# Mutating a nanobody against flowering-promoting factor 1-like protein 3

The target is flowering-promoting factor 1-like protein 3 from Triticeae: MSGSGSGSGVWVFKNGVMQLQPEQPAAGRKALLYVPTGERMTTLELLERRLGAHGWERYYENRDIVQLHRRDGGIDLISLPRDFTKFRSTHMYDVVLKNRDSFKVVDVPT

The starting nanobody, numbered sequentially along its chain, is: QLQLVESGGGLVQAGGSMRLSCAASGFTSNALYGWHRQAPGKQRELVAKIGDFNPHYDDSVKGRFTISRDNTKNTVYLQMNSLKVEDTAVYYCAAASAEVTQSEYYWGQGTQVTVSS

The two are predicted to dock like this:
């Protein structure tokens, strides 16, 4: 049986070998790319900075979430978890829907 | 139950004024509200929005329209002054839920505004 892992780990390429690492919730299987640079959005700070380049700014925040809006756009809100280990594919697809052509969702290599 | 109900539309002469109301029930105090309009054959467009910030207006209505809200009555208003024939449209109140991990959007039924020359 090739997969003894019932765990949530993901395979990563490290030091020339594939290694199993513990998977973080939601972000471990899918990733959000910023299309202009090819960067993966790995932290709230980075994602917020790239969204900021497209007019998104903070509207509401508490200890659990940050919500962004565009001042000169519609009533759209983007809700992001402060704990980025909780950043899941549903958040990623929401970002893509509201920023077509600037972001895309990709599979993370296992 | 989350609900938006518009009122106050009707017929008005160019240069006149009209106030639209949107009764909002079930939303948090920091919900983001917008008035949108749709003229025949055109796409729905934002007219004004308000939340926990200074209001934002489409350029076509700046200086003529004022969005406001009364949180004690859970009501959002659109005061429309110096109305023009091109303001003729169905006006919709819309809201985006705040304090949630995934925003939900709600729309009212719309109220007709007709500006005659």

All structures here are computer models, and effects on binding are predicted from them rather than measured.

## G51P and S97R

The binder's G51, in CDR2, grazes target Y59, while S97, in CDR3, grazes target Q67 and L77. What happens when they become proline and arginine?

The pair is predicted to be tolerated, and the starting design remains the incumbent, the best so far. P51 rests against target Y59 and H69, with a backbone hydrogen bond to Y59, and binder S103 gains hydrogen bonds to target D94 and K98. Binder F53 loses its hold on Y59 and H69, so gains and losses may cancel.

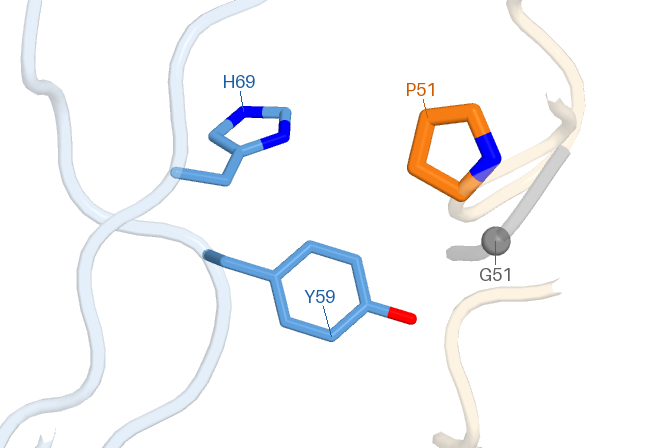
G51P beside target Y59 and H69, with the old residue in gray, the new in orange and the target's residues in blue. The close-ups each come from a single predicted structure, whose polar contacts are dashed; the text goes by what most predictions agree on, which may be fewer bonds.

## D52Y

D52 in CDR2 lies against target Y59 and forms a backbone hydrogen bond to it. How does tyrosine compare?

Predicted binding is essentially unchanged, so the incumbent stays. Y52 makes the same contacts, probably because a backbone bond needs no particular side chain.

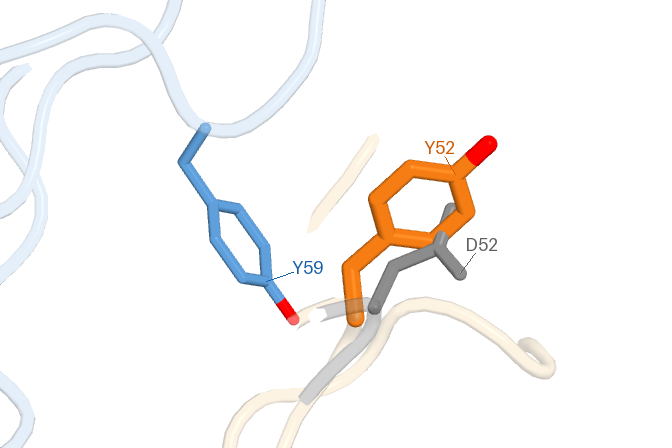
D52Y next to target Y59.

## L32R and S97D

L32 in CDR1 nestles against target I75 and L77, and binder S97 skims target Q67 and L77. What follows from putting charges at both positions?

This mutant is predicted to be severely damaging, and its placement on the target is uncertain. Arginine plausibly suits the hydrophobic I75 and L77 poorly, though the aspartate may share the blame.

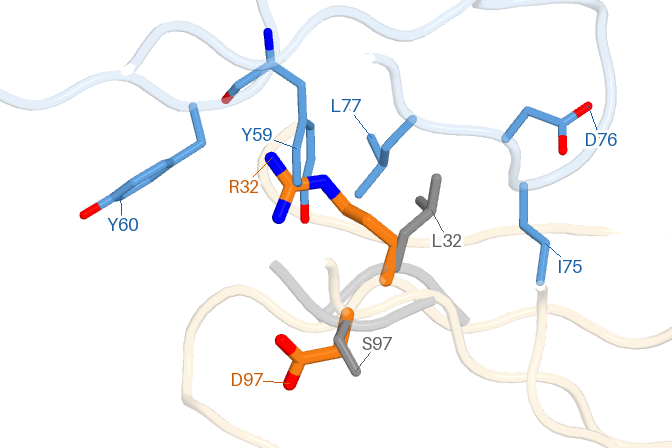
L32R and S97D overlaid on the incumbent's pose, near target Y59, I75 and L77.

## A95M and Y105E

In CDR3, A95 brushes target I75. Binder Y105 lies across target I75, D76 and K98, hydrogen bonding to the last two and to the L77 backbone. How do methionine and glutamate fare?

They are predicted to diminish binding, and no reliable complex emerges. Glutamate may be repelled by target D76, or methionine may be too large; the pair cannot separate these effects.

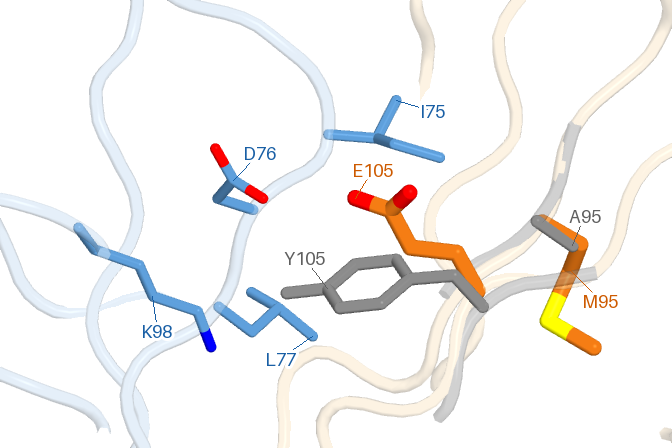
Y105E and A95M overlaid on the incumbent's pose, with target I75, D76, L77 and K98.

## G51R and F53I

Binder G51 just reaches target Y59, and its CDR2 neighbor F53 leans on target Y59 and H69. What do arginine and isoleucine do here?

Together they are predicted to diminish binding sharply. The model settles on no trustworthy arrangement, but replacing glycine with arginine could crowd the loop just as it loses its aromatic contact.

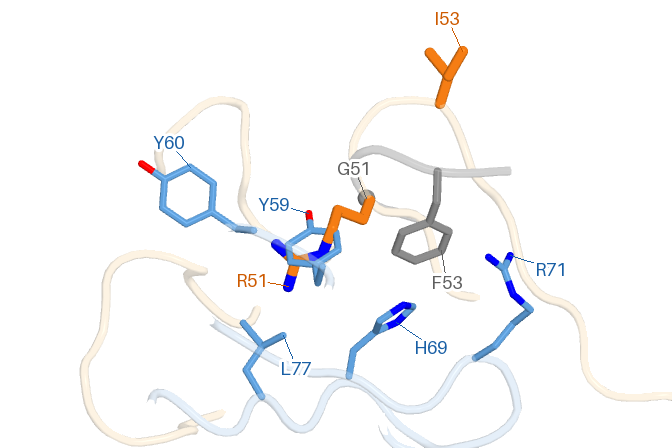
G51R and F53I superimposed on the incumbent's pose, near target Y59, H69 and R71.

## H56S

H56 in CDR2 sits against target D72. Does shortening it to serine matter?

The mutation is predicted to be tolerated, without displacing the incumbent. S56 gives up D72 and only grazes target R71, which suggests that the histidine's contact contributes little.

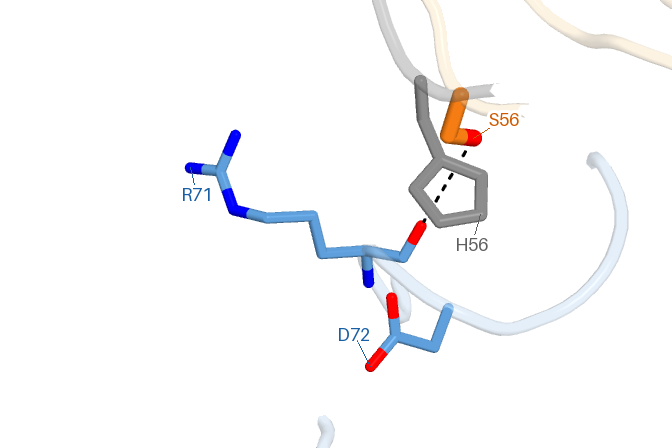
H56S with target R71 and D72.

## A94I

A94, at the start of CDR3, lightly touches target I75. What is the effect of a larger hydrophobic side chain, isoleucine?

A94I is predicted to be damaging, and its contacts cannot be assigned reliably. The base of the loop may lack room for a branched side chain.

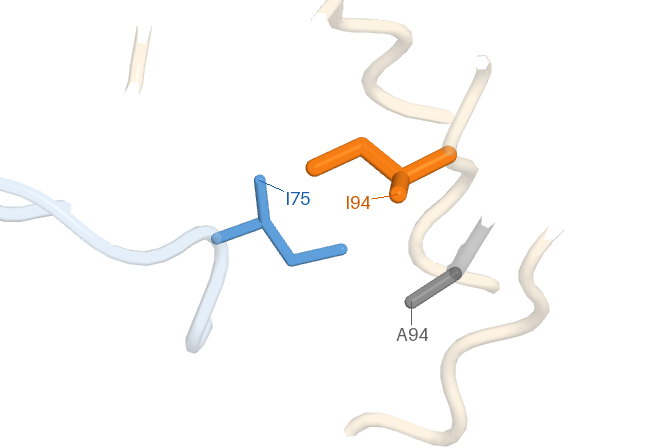
A94I near target I75.

## L32F

Binder L32 meets the aliphatic side chains of target I75 and L77. How does phenylalanine serve in its place?

It is predicted to diminish binding greatly, leaving no dependable docking geometry. Since phenylalanine is also hydrophobic, the likely trouble is its size and rigid shape. Excess bulk could also explain the earlier mutant containing L32R.

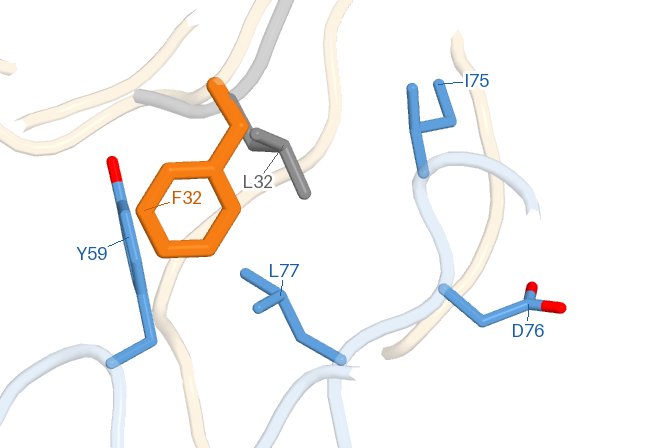
L32F overlaid on the incumbent's pose, with target Y59, I75, D76 and L77.

## A94Y

Binder A94 offers target I75 only a glancing contact. What does tyrosine make of this position?

The mutation is predicted to be damaging, with no well-defined bound position. Both a branched and an aromatic replacement fall short of alanine, pointing to limited space.

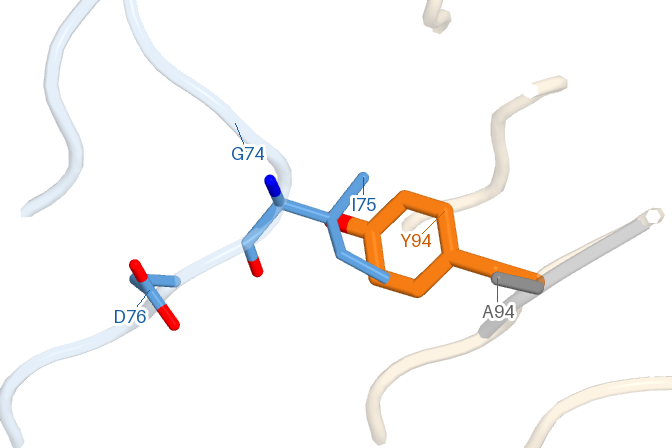
A94Y placed in the incumbent's pose, beside target G74, I75 and D76.

## H56R

Binder H56 touches the acidic target residue D72. What happens with a positively charged arginine there?

The exchange is predicted to be neutral and is not kept. R56 forms a salt bridge with D72 but also lies against target R71, where repulsion may offset the attraction. Given the serine result, this position may simply matter little.

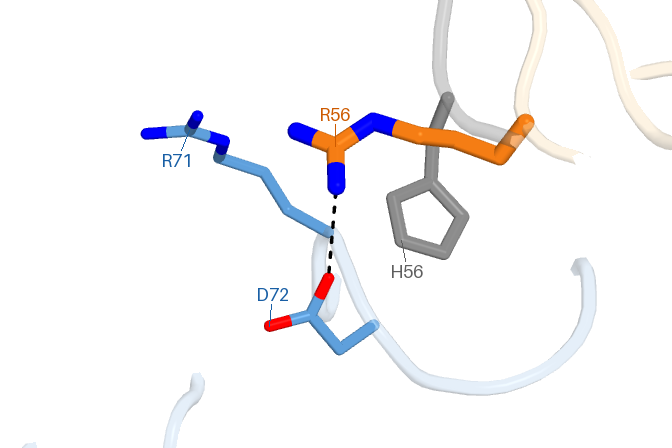
H56R alongside target R71 and D72.

## Y105K

Binder Y105 contacts target I75, D76 and K98 and hydrogen bonds to D76, K98 and the L77 backbone. How does lysine compare?

Y105K is predicted to boost binding and becomes the incumbent. K105 keeps the I75 contact and forms a salt bridge with D76. Elsewhere, binder A98 meets target Y59 and binder S103 gains a backbone hydrogen bond to target K98, while binder A96 loses I75. The charge pairing may help, as may removing a bulky ring so that CDR3 can settle differently.

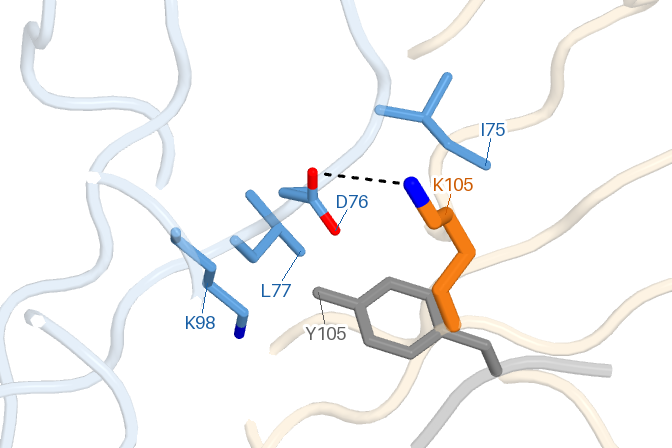
Y105K among target I75, D76, L77 and K98.

## L32V and K105L

Binder L32 now touches target Y59, I75 and L77, while binder K105 touches I75 and pairs with target D76. What comes of valine at 32 and leucine at 105?

The combination is predicted to be strongly advantageous, and both mutations enter the incumbent. V32 keeps the same partners, and L105 rests on I75 and D76 without a salt bridge; binder A98 loses its Y59 contact. Compact aliphatic groups may fit better around I75. Neither mutation can be credited alone, but the salt bridge appears dispensable.

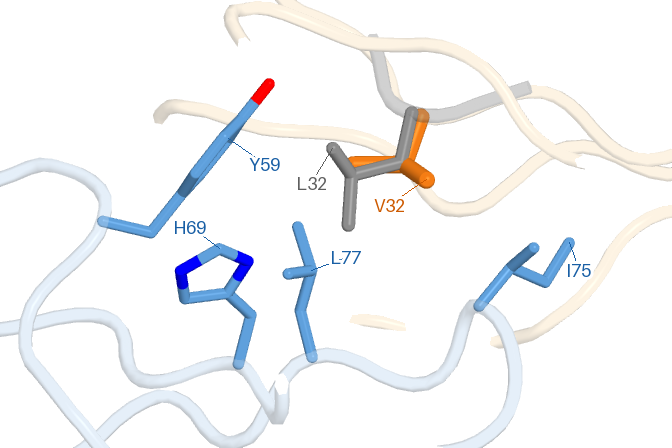
L32V with target Y59, H69, I75 and L77.

## A95I and E99R

In CDR3, A95 skims target I75, while E99 lies against target Y60 and makes a backbone hydrogen bond to target Q67. What if they become isoleucine and arginine?

This pair is predicted to be highly damaging, and no credible complex results. Bulk at 95 may disturb the loop's base, as it might with A95M, or the charge reversal at 99 may unsettle the loop beside the target's strands.

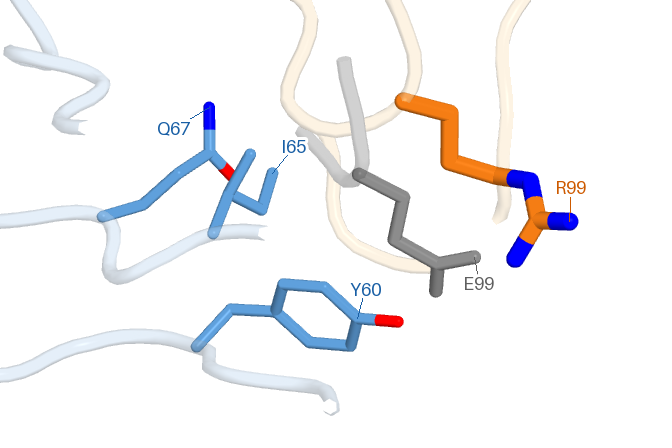
E99R overlaid on the incumbent's pose, near target Y60, I65 and Q67.

## G51P and N54K

In CDR2, G51 brushes target Y59, and N54 has no consistent partner. How do proline and lysine affect the interface?

Predicted binding holds level, and the incumbent stands. P51 grazes target Y59 and H69, binder F53 loses both, and K54 finds no lasting contact. Proline may partly stand in for the phenylalanine.

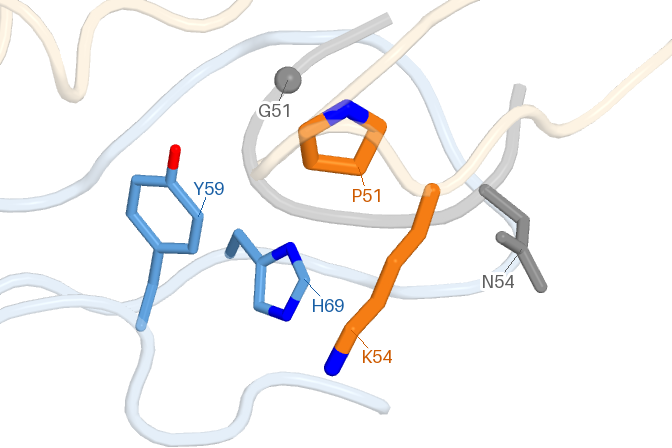
G51P and N54K with target Y59 and H69.

## N54K and H56Y

Binder N54 makes no persistent contact, and H56 now only skims target R71 and D72. What do lysine and tyrosine change?

The mutant is predicted to be tolerated but is not carried forward. Neither new residue engages the target steadily, consistent with both lying at the margin of the interface.

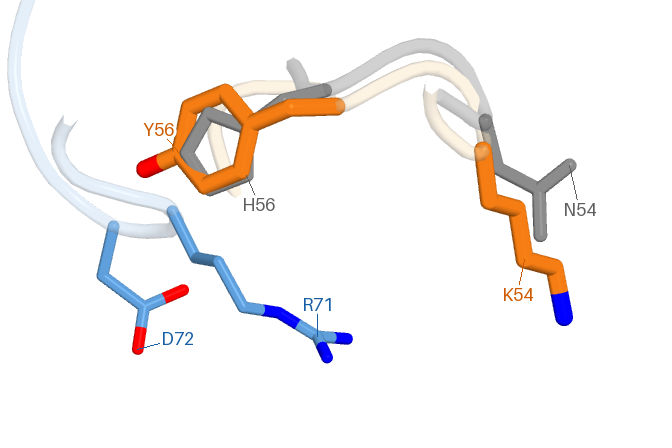
H56Y and N54K with target R71 and D72.

## A98E and S103Y

In CDR3, A98 lightly touches target Y59, Q67 and L77. Binder S103 sits on L77 and makes a backbone hydrogen bond to target K98. What results from glutamate and tyrosine?

These mutations are predicted to diminish binding steeply, and the bound arrangement is unresolved. Both enlarge small residues near target L77, so crowding is plausible, though either could be responsible.

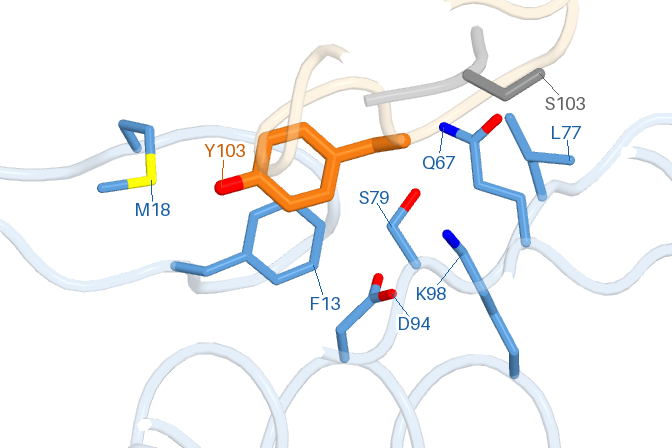
S103Y amid target residues including L77, S79, D94 and K98.

## F53S and E99Y

Binder F53 covers target Y59 and H69, while binder E99 touches target Y60 and bonds through its backbone to target Q67. How do serine and tyrosine perform?

The mutant is predicted to be very damaging and cannot be placed with confidence. Other mutants lose the F53 contacts at no apparent cost, which casts some suspicion on E99Y, but serine could disturb CDR2 in its own way.

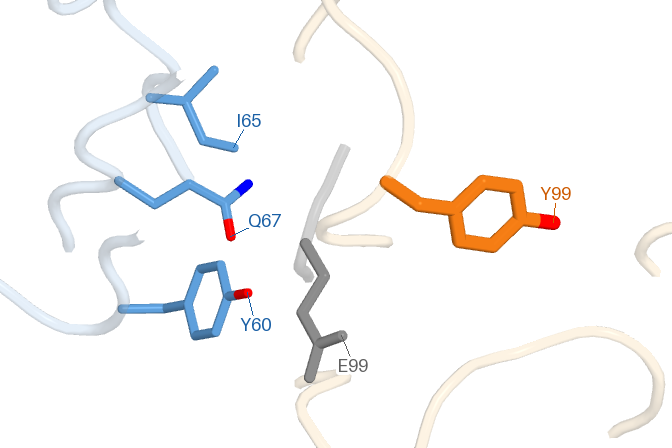
E99Y superimposed on the incumbent's pose, beside target Y60, I65 and Q67.

## G51P

Binder G51 still makes only a faint contact with target Y59. What does proline do on its own?

It is predicted to be tolerated, and the incumbent keeps glycine. P51 grazes target Y59 and H69, binder F53 loses both, and binder D52 no longer rests against Y59. The contacts do not explain why these losses cost so little.

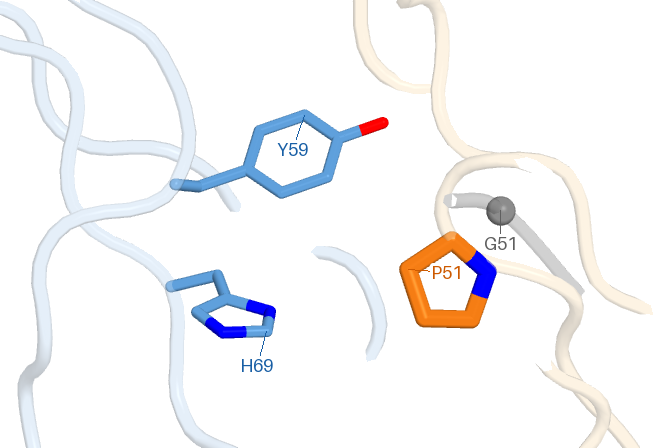
G51P near target Y59 and H69.

## D52S and Q102I

Binder D52 contacts target Y59 and forms a backbone hydrogen bond to it, while Q102 in CDR3 just reaches target S79 and T90. What happens with serine and isoleucine?

The pair is predicted to boost binding and becomes the incumbent. S52 preserves both Y59 interactions, and I102 settles against the helical target residues H91 and D94. That new contact is a plausible source of the gain, although neither mutation is tested alone.

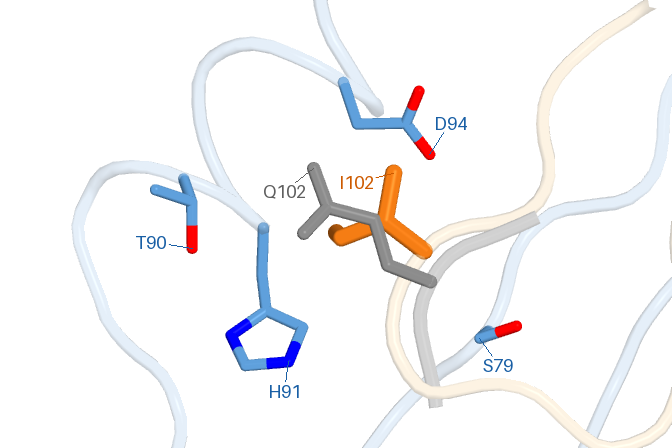
Q102I with target S79, T90, H91 and D94.

## L32V, D52S, Q102I and Y105L together

The best design overall carries these four mutations and is predicted to bind far better than the starting nanobody, with a confidently modelled interface.

Its sequence is: QLQLVESGGGLVQAGGSMRLSCAASGFTSNAVYGWHRQAPGKQRELVAKIGSFNPHYDDSVKGRFTISRDNTKNTVYLQMNSLKVEDTAVYYCAAASAEVTISELYWGQGTQVTVSS

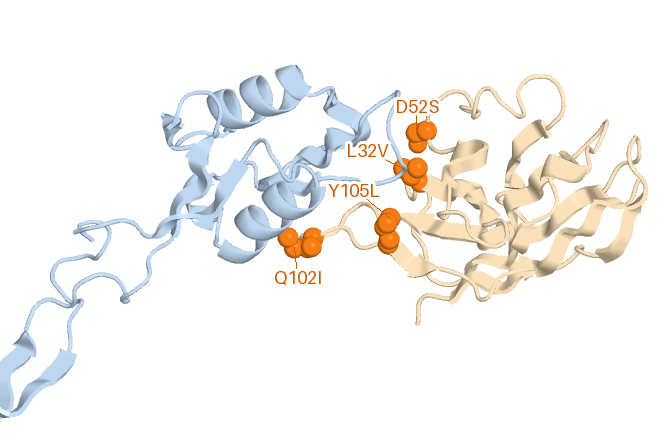
The final complex, with the target in pale blue, the binder in pale orange and the side chains that differ from the start as orange spheres.

## What this target wants from a binder

The predictions favor a close, largely aliphatic fit around target I75 and L77. Binder V32 touches both, H36 and L105 meet I75, and A96 and S103 meet L77. Valine at 32 with leucine at 105 is the best pairing tried. Isoleucine at 102, introduced with serine at 52, extends the interface to target H91 and D94.

Hydrogen bonds involving backbone surround this core. Binder K49, never mutated, bonds to the backbone of target R70, R71, G73 and G74. In the final model, binder N30 and S52 bond to target Y59, binder E99 to target Q67, binder V100 to target S79, and binder S103 to target K98.

The predictions favor keeping alanine at binder position 94 and avoiding phenylalanine at 32. Paired mutations argue, less directly, against enlarging A95, A98 or S103, replacing F53 or E99, placing arginine at 32 or 51, or placing an acid at 97 or 105. Binder positions 54 and 56 accept the substitutions tried but gain nothing from them. Overall, the predictions favor side chains of fitting size over added bulk, and a salt bridge alone is no assurance of improvement.